# Nanobody variants against a plasmid stabilization system protein

The target was a plasmid stabilization system protein from Elizabethkingia meningoseptica.

Target sequence: MAFKVVISRNAETEISIAYDYYARFSKSAVMSFRKQLIYSYKKIQQNPFFEIRYLDIRALPIRKYPYILFFRVNELTKTVYILSVFCTHQNPEKYP

Starting nanobody, numbered sequentially along its chain: EVQLVESGGGLVQPGGSLRLSCAASGFLFRIYAMSWVRQAPGKGLEWVATISDLSDQKYYVDSVKGRFTISRDNAKKSLYLQMNSLRAEDTAVYYCARVDRGAYVLASVDYLDHRGQGTLVTVSS

Here is the predicted structure of the unmutated complex.
Amino acid sequence: MAFKVVISRNAETEISIAYDYYARFSKSAVMSFRKQLIYSYKKIQQNPFFEIRYLDIRALPIRKYPYILFFRVNELTKTVYILSVFCTHQNPEKYP
Amino acid sequence: EVQLVESGGGLVQPGGSLRLSCAASGFLFRIYAMSWVRQAPGKGLEWVATISDLSDQKYYVDSVKGRFTISRDNAKKSLYLQMNSLRAEDTAVYYCARVDRGAYVLASVDYLDHRGQGTLVTVSS
Repeated sequence: MAFKVVISRNAETEISIAYDYYARFSKSAVMSFRKQLIYSYKKIQQNPFFEIRYLDIRALPIRKYPYILFFRVNELTKTVYILSVFCTHQNPEKYP
Repeated sequence: EVQLVESGGGLVQPGGSLRLSCAASGFLFRIYAMSWVRQAPGKGLEWVATISDLSDQKYYVDSVKGRFTISRDNAKKSLYLQMNSLRAEDTAVYYCARVDRGAYVLASVDYLDHRGQGTLVTVSS
């Protein structure tokens, strides 16, 4: 039984910025990033109970890319709320 | 708030063409796959077509392949359905719908998280 994934407005903006970054190189680069992002959503949907990193926020690194998904789980509604798609090159103080 | 507003429906003779449009607002359109679904009178909801966020993947139900073309314009936040060689069985209310970001099955009504009010297409002599 898979969890529903809901993307926060902050995470939407971060995904759009990542798309713009990789589009500077090629459409293929954006497509590769999207593939890994979708793969990460699937992993979280199947088993969202990754180690809590901060308060009730969990994290999953995106394969092959310098990004971390930060998310919250609501077990009652079977919903995962993606809070951030965070670039790991950023200052650690900006971690959610 | 997510809003999807369909237009372009109407009455057309068999063999005719229509172009449906959907204006999207309240979300970052460019990062979502989008679908057209339809509901014929007295019938359930049927998936028609889906286009990926980058327009690199397009999927159609078998009954419309070769006749319908889905497209999008991310700059205008718009989704389109070009319908050619229309048949009586294409008569339905057509809905623009947003695909859940977590969905990996794009050919289904089960992963749609928002839907517009619909636009009626009637194909009749």

All structures and changes in binding described here were computed, and none was checked by experiment.

## CDR2 and CDR3

The CDR2 mutant D53N was predicted to bind much more weakly than its parent, the starting nanobody. D53 had formed a salt bridge with target R34 and both hydrogen-bonded to and rested against target Y19. The mutant could not be placed reliably on the target. Asparagine is close to aspartate in size but uncharged, which suggested that the charge facing R34 mattered.

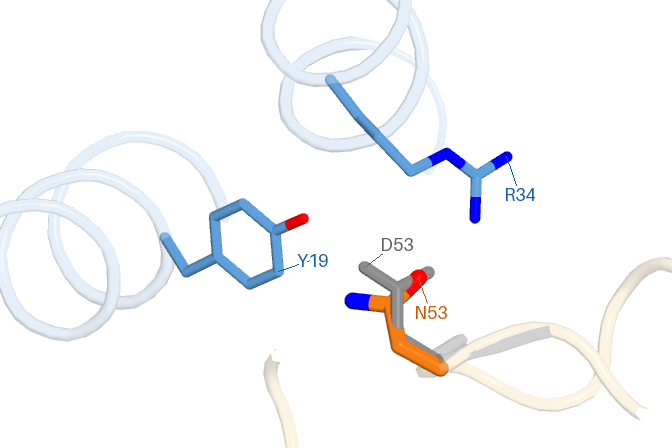
D53N overlaid on the parent's pose, with the old side chain in gray, the new one in orange and target Y19 and R34 in blue. In every panel, a dashed line is a polar contact in that particular model; some don't hold up in repeat predictions, and the text doesn't count them.

D100S, in CDR3, also weakened predicted binding sharply. D100 had only grazed target K4 and V5, and the mutant gave no dependable model of the complex. Such marginal contacts did not explain so large a loss.

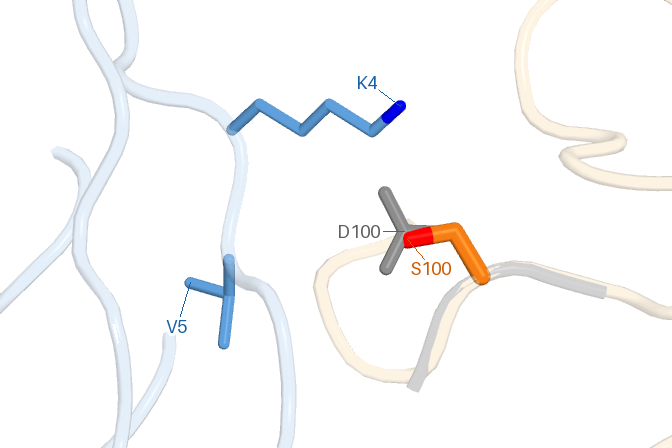
D100S superimposed on the parent's pose beside target K4 and V5.

The double mutant L54D/R101M was predicted to bind far more weakly. In the parent, L54 lay against target Y19, V30, M31 and R34, while R101 touched target I7 and hydrogen-bonded to Y41. No reliable binding mode emerged for the mutant. A carboxylate would probably be costly in the largely nonpolar surroundings of L54, but the two mutations were not separated.

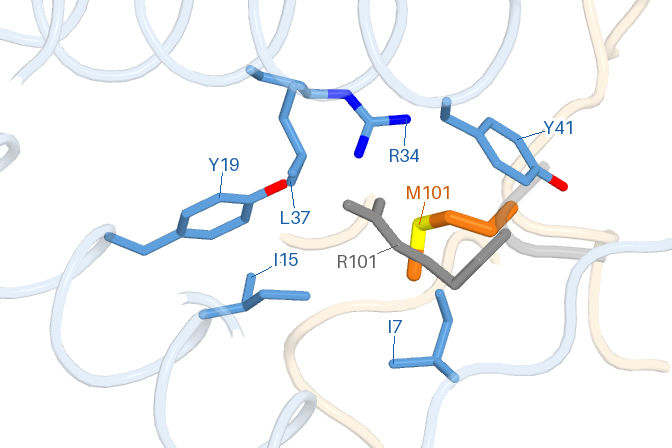
R101M among target I7, I15, Y19, R34, L37 and Y41.

## Contacts across the three loops

Combining L28I in CDR1 with V105N in CDR3 gave tighter predicted binding, and this mutant became the parent. L28 had contacted only target E12, whereas I28 touched both E12 and T13 and made a backbone hydrogen bond to E12. Neither valine nor asparagine at binder position 105 held a lasting contact. The contacts pointed to a better fit of the β-branched isoleucine against the target helix, although an indirect contribution from V105N could not be excluded.

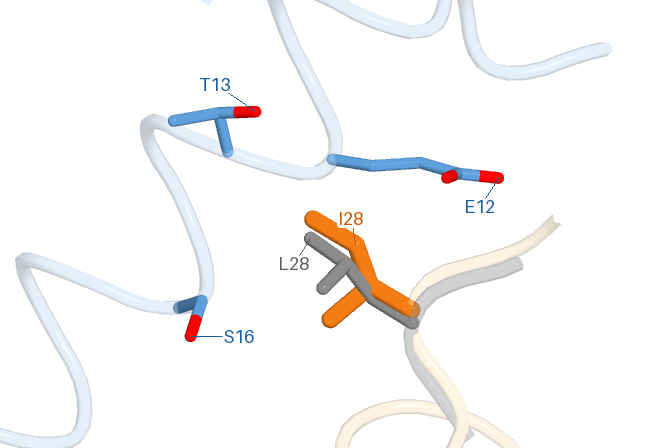
L28I next to target E12, T13 and S16.

I28H/L54E was predicted to bind much more weakly than this new parent. It replaced the isoleucine lying on target E12 and T13 and the leucine lying on target Y19, V30, M31 and R34, and its placement was uncertain. As with L54D, an acid at binder position 54 accompanied a large loss, consistent with a need for a nonpolar side chain, but the histidine may have shared the blame.

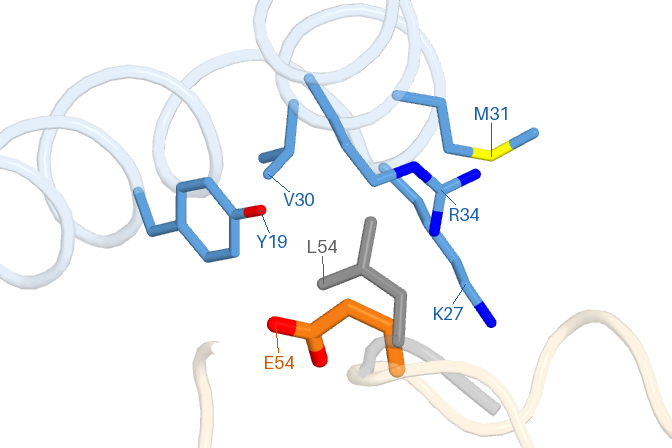
L54E overlaid on the parent's pose near target Y19, K27, V30, M31 and R34.

The CDR3 mutant D100S/Y104W was predicted to bind more tightly, and both mutations were carried forward. Where D100 had made only glancing contacts, S100 hydrogen-bonded to the backbone of V5 in a target strand. W104 lay against target K42, as Y104 had, and its larger ring may have covered more of the lysine's aliphatic stem. D100S alone had been strongly unfavorable in the starting nanobody, so its effect appeared to depend on context, supplied by W104, the earlier L28I/V105N pair or both.

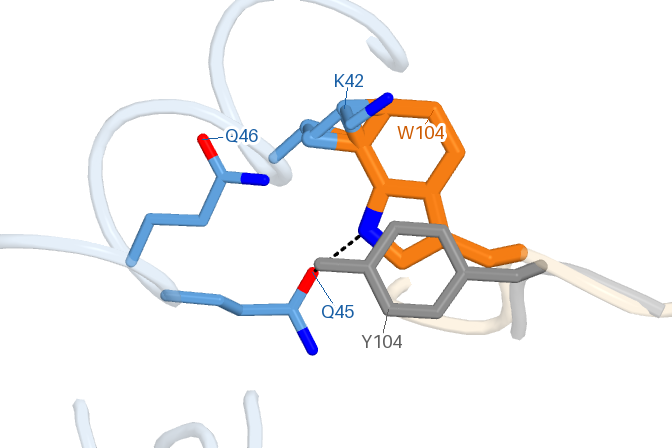
Y104W alongside target K42, Q45 and Q46.

With D53I, predicted binding became far weaker. Isoleucine could reproduce neither the salt bridge to target R34 nor the side-chain hydrogen bond to target Y19, and no trustworthy complex was obtained. Nonpolar bulk was apparently no substitute for these polar interactions.

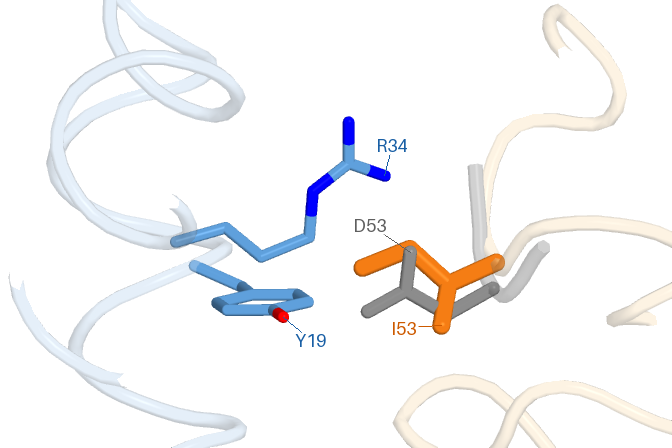
D53I placed on the parent's pose with target Y19 and R34.

The CDR1 mutant G26W/Y32K was predicted to bind much more weakly. The backbone hydrogen bond from G26 to target R9 disappeared, and W26 found no stable contact. K32 formed a salt bridge with target E12 in place of the tyrosine's hydrogen bond and packing. Elsewhere, I28 lost its backbone hydrogen bond to E12, and binder R30 and L54 stopped packing against target S16 and Y19, respectively. These wider losses suggested a shift in the interface that the new charge pair could not offset.

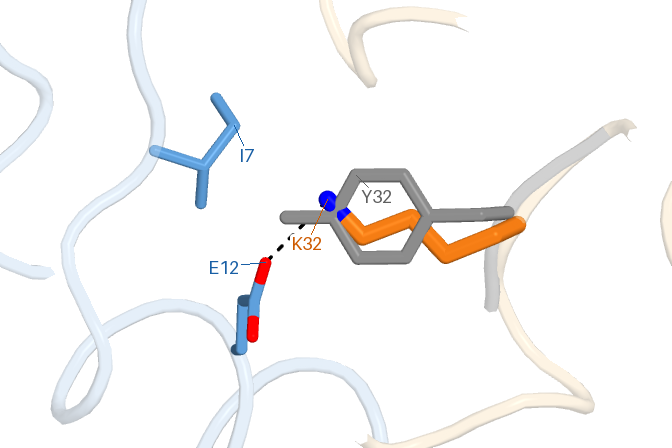
Y32K near target I7 and E12.

A large drop in predicted binding followed I28L/G102A. The parent's I28 had touched target E12, T13 and S16, and its G102 had made a backbone hydrogen bond to target Q45. The mutant had no well-defined pose. Returning to leucine may have undone an earlier gain, and alanine may have crowded CDR3 or restricted its backbone, but their separate effects were unknown.

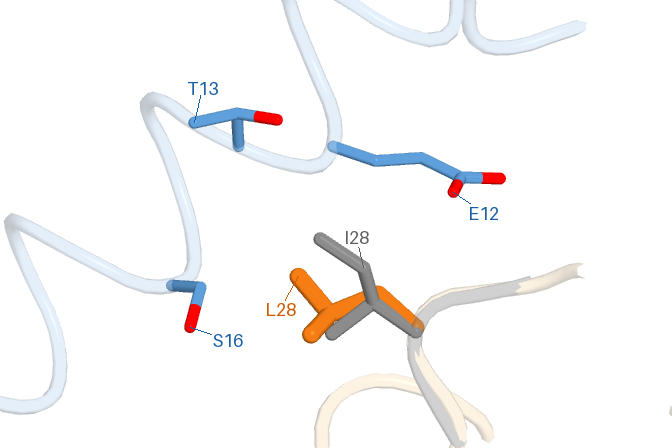
I28L superimposed on the parent's pose beside target E12, T13 and S16.

I28K/D56E was likewise predicted to bind far more weakly. Besides removing the isoleucine from the target helix, it lengthened binder D56, which had rested on target M31 and formed a salt bridge with R34. The new contacts could not be assigned with confidence. Glutamate preserved the charge, so any penalty at position 56 would probably have come from geometry.

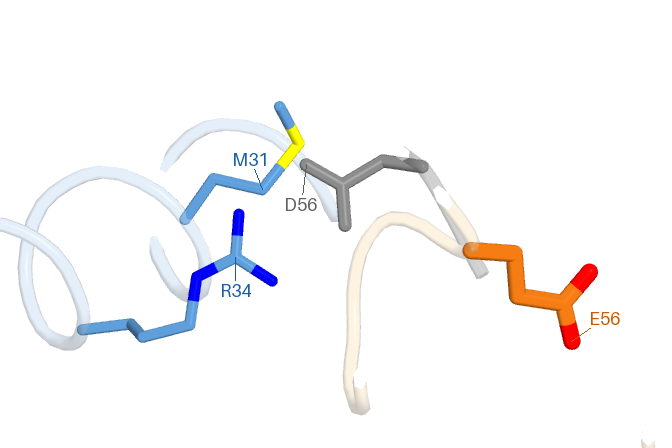
D56E overlaid on the parent's pose with target M31 and R34.

## CDR3 at the target strand and CDR1 at the helix

R101I was predicted to bind more tightly and became the parent. R101 had lain against target I7 and Y41 and hydrogen-bonded to Y41. I101 gave up that bond but packed against V5 as well as I7 and Y41, suggesting that a compact hydrophobic side chain suited this nonpolar patch better than a long, charged one. Binder R30 also gained contact with target Y19, and binder W104 with target Q46. The improvement came even though I28 no longer touched target S16 and S100 lost its hydrogen bond to target V5.

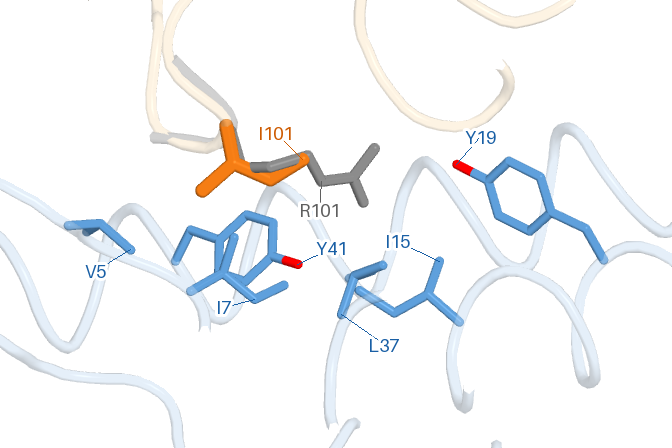
R101I among target V5, I7, I15, Y19, L37 and Y41.

I28T/I101L left predicted binding essentially unchanged, and the parent was retained. T28 kept the packing and backbone hydrogen bond to target E12 and added another hydrogen bond to it. L101 still touched target I7 and Y41 but no longer reached V5. A small gain may have balanced a small loss, or both mutations may have been nearly neutral.

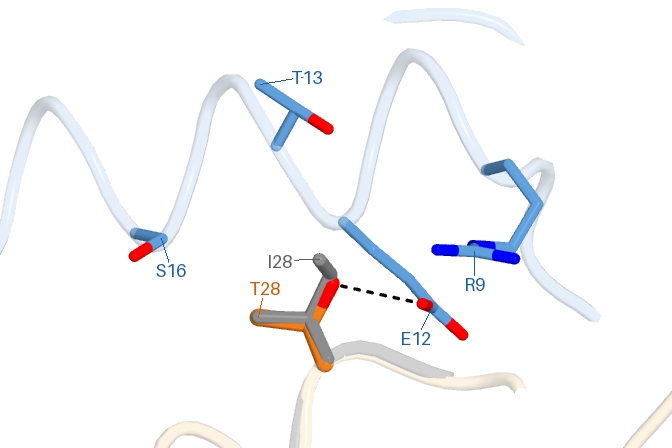
I28T beside target R9, E12, T13 and S16.

## The loops against the target helices

The F27K/D53Y mutant was predicted to bind much more weakly. Binder F27 had only brushed target R9 and E12, whereas D53 had engaged target Y19 and R34 closely. The mutant yielded no reliable complex. Loss of the aspartate was the likelier cause, given the results for D53N and D53I, although F27 might also have helped to shape CDR1.

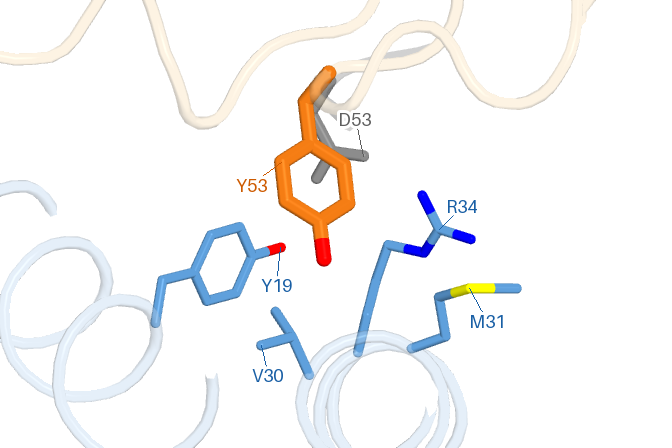
D53Y laid over the parent's pose near target Y19, V30, M31 and R34.

G26E was predicted to bind about as tightly as the parent and was not kept. The glycine's backbone hydrogen bond to target R9 gave way to a faint contact between the glutamate and R9, with no salt bridge despite their opposite charges. That hydrogen bond therefore seemed dispensable.

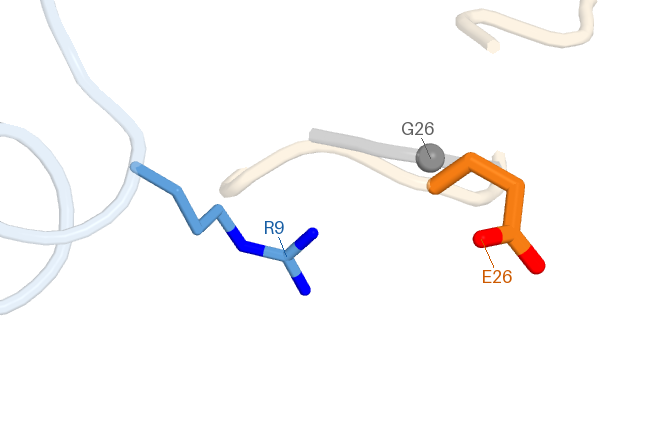
G26E next to target R9.

Y32A weakened predicted binding. The tyrosine had both packed against and hydrogen-bonded to target E12, while alanine made no persistent contact with the target. As a single mutation, it indicated that Y32 contributed in its own right, though the penalty was smaller than those for replacing binder D53.

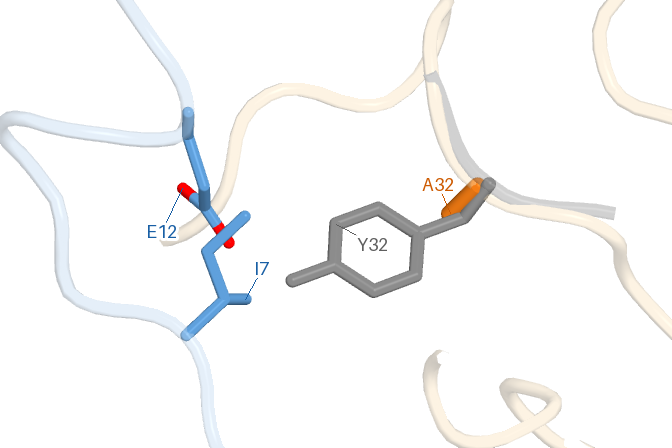
Y32A with target I7 and E12.

I28K/G102S was predicted to bind more weakly than the parent. K28 preserved the packing and backbone hydrogen bond to target E12 and also touched T13. S102 rested against target V5 and Y41 but lacked the glycine's backbone hydrogen bond to target Q45. Binder I101 lost its packing on V5, L54 its packing on target R34, and G26 its bond to target R9. Serine may have intruded on the patch occupied by I101, although the lysine, which appeared in another unfavorable mutant, could also have contributed.

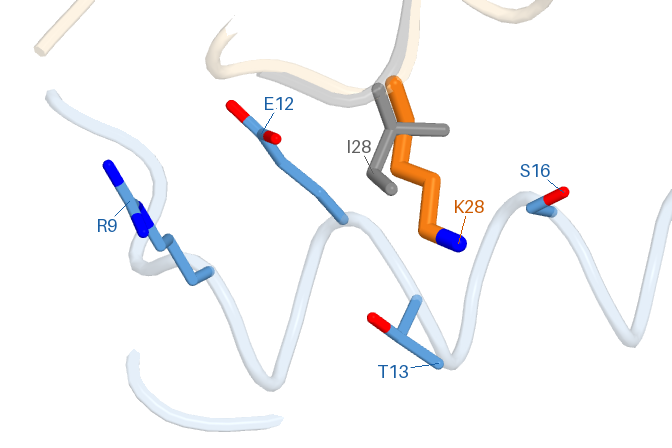
I28K near target R9, E12, T13 and S16.

## The interface as a whole

The best design was the parent established by R101I. It carried L28I, D100S, R101I, Y104W and V105N and was predicted to bind much more tightly than the starting nanobody, with a confidently modelled interface.

Its sequence: EVQLVESGGGLVQPGGSLRLSCAASGFIFRIYAMSWVRQAPGKGLEWVATISDLSDQKYYVDSVKGRFTISRDNAKKSLYLQMNSLRAEDTAVYYCARVSIGAWNLASVDYLDHRGQGTLVTVSS

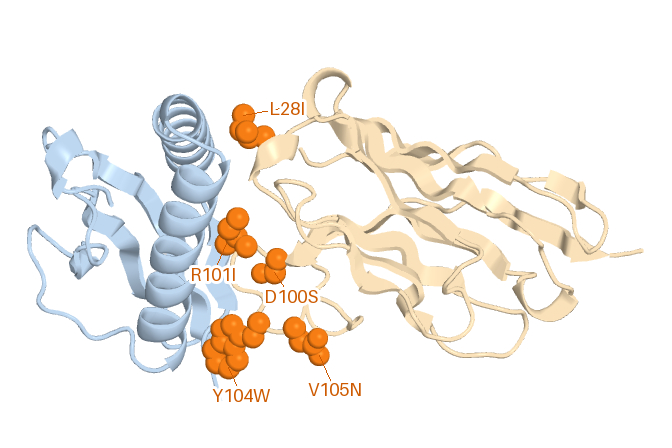
The whole final complex, with the target in pale blue, the binder in pale orange and the side chains that differ from the start as orange spheres.

In CDR2, the predictions favored aspartate at position 53, facing target Y19 and R34, and leucine at 54, on the nonpolar surface around target V30 and M31. Binder D56 supplied a further salt bridge to R34. In CDR1, they favored tyrosine at 32 and a β-branched residue, isoleucine or possibly threonine, at 28, both against target E12. Binder R30 and I31 contacted the same helix, with R30 pairing with target D20, but neither was varied.

In CDR3, the predictions favored an aliphatic side chain at 101 against target V5, I7 and Y41, glycine at 102 beside target Q45, and tryptophan at 104 against target K42, Q45 and Q46, in combination with serine at 100.

The clearest changes to avoid, by these predictions, were removing the binder's charge at 53, trimming its ring at 32 and introducing D100S alone into the starting sequence. Acids at 54, lysine or histidine at 28, glutamate at 56 and replacements for glycine at 102 also looked unfavorable, although that evidence came only from double mutants.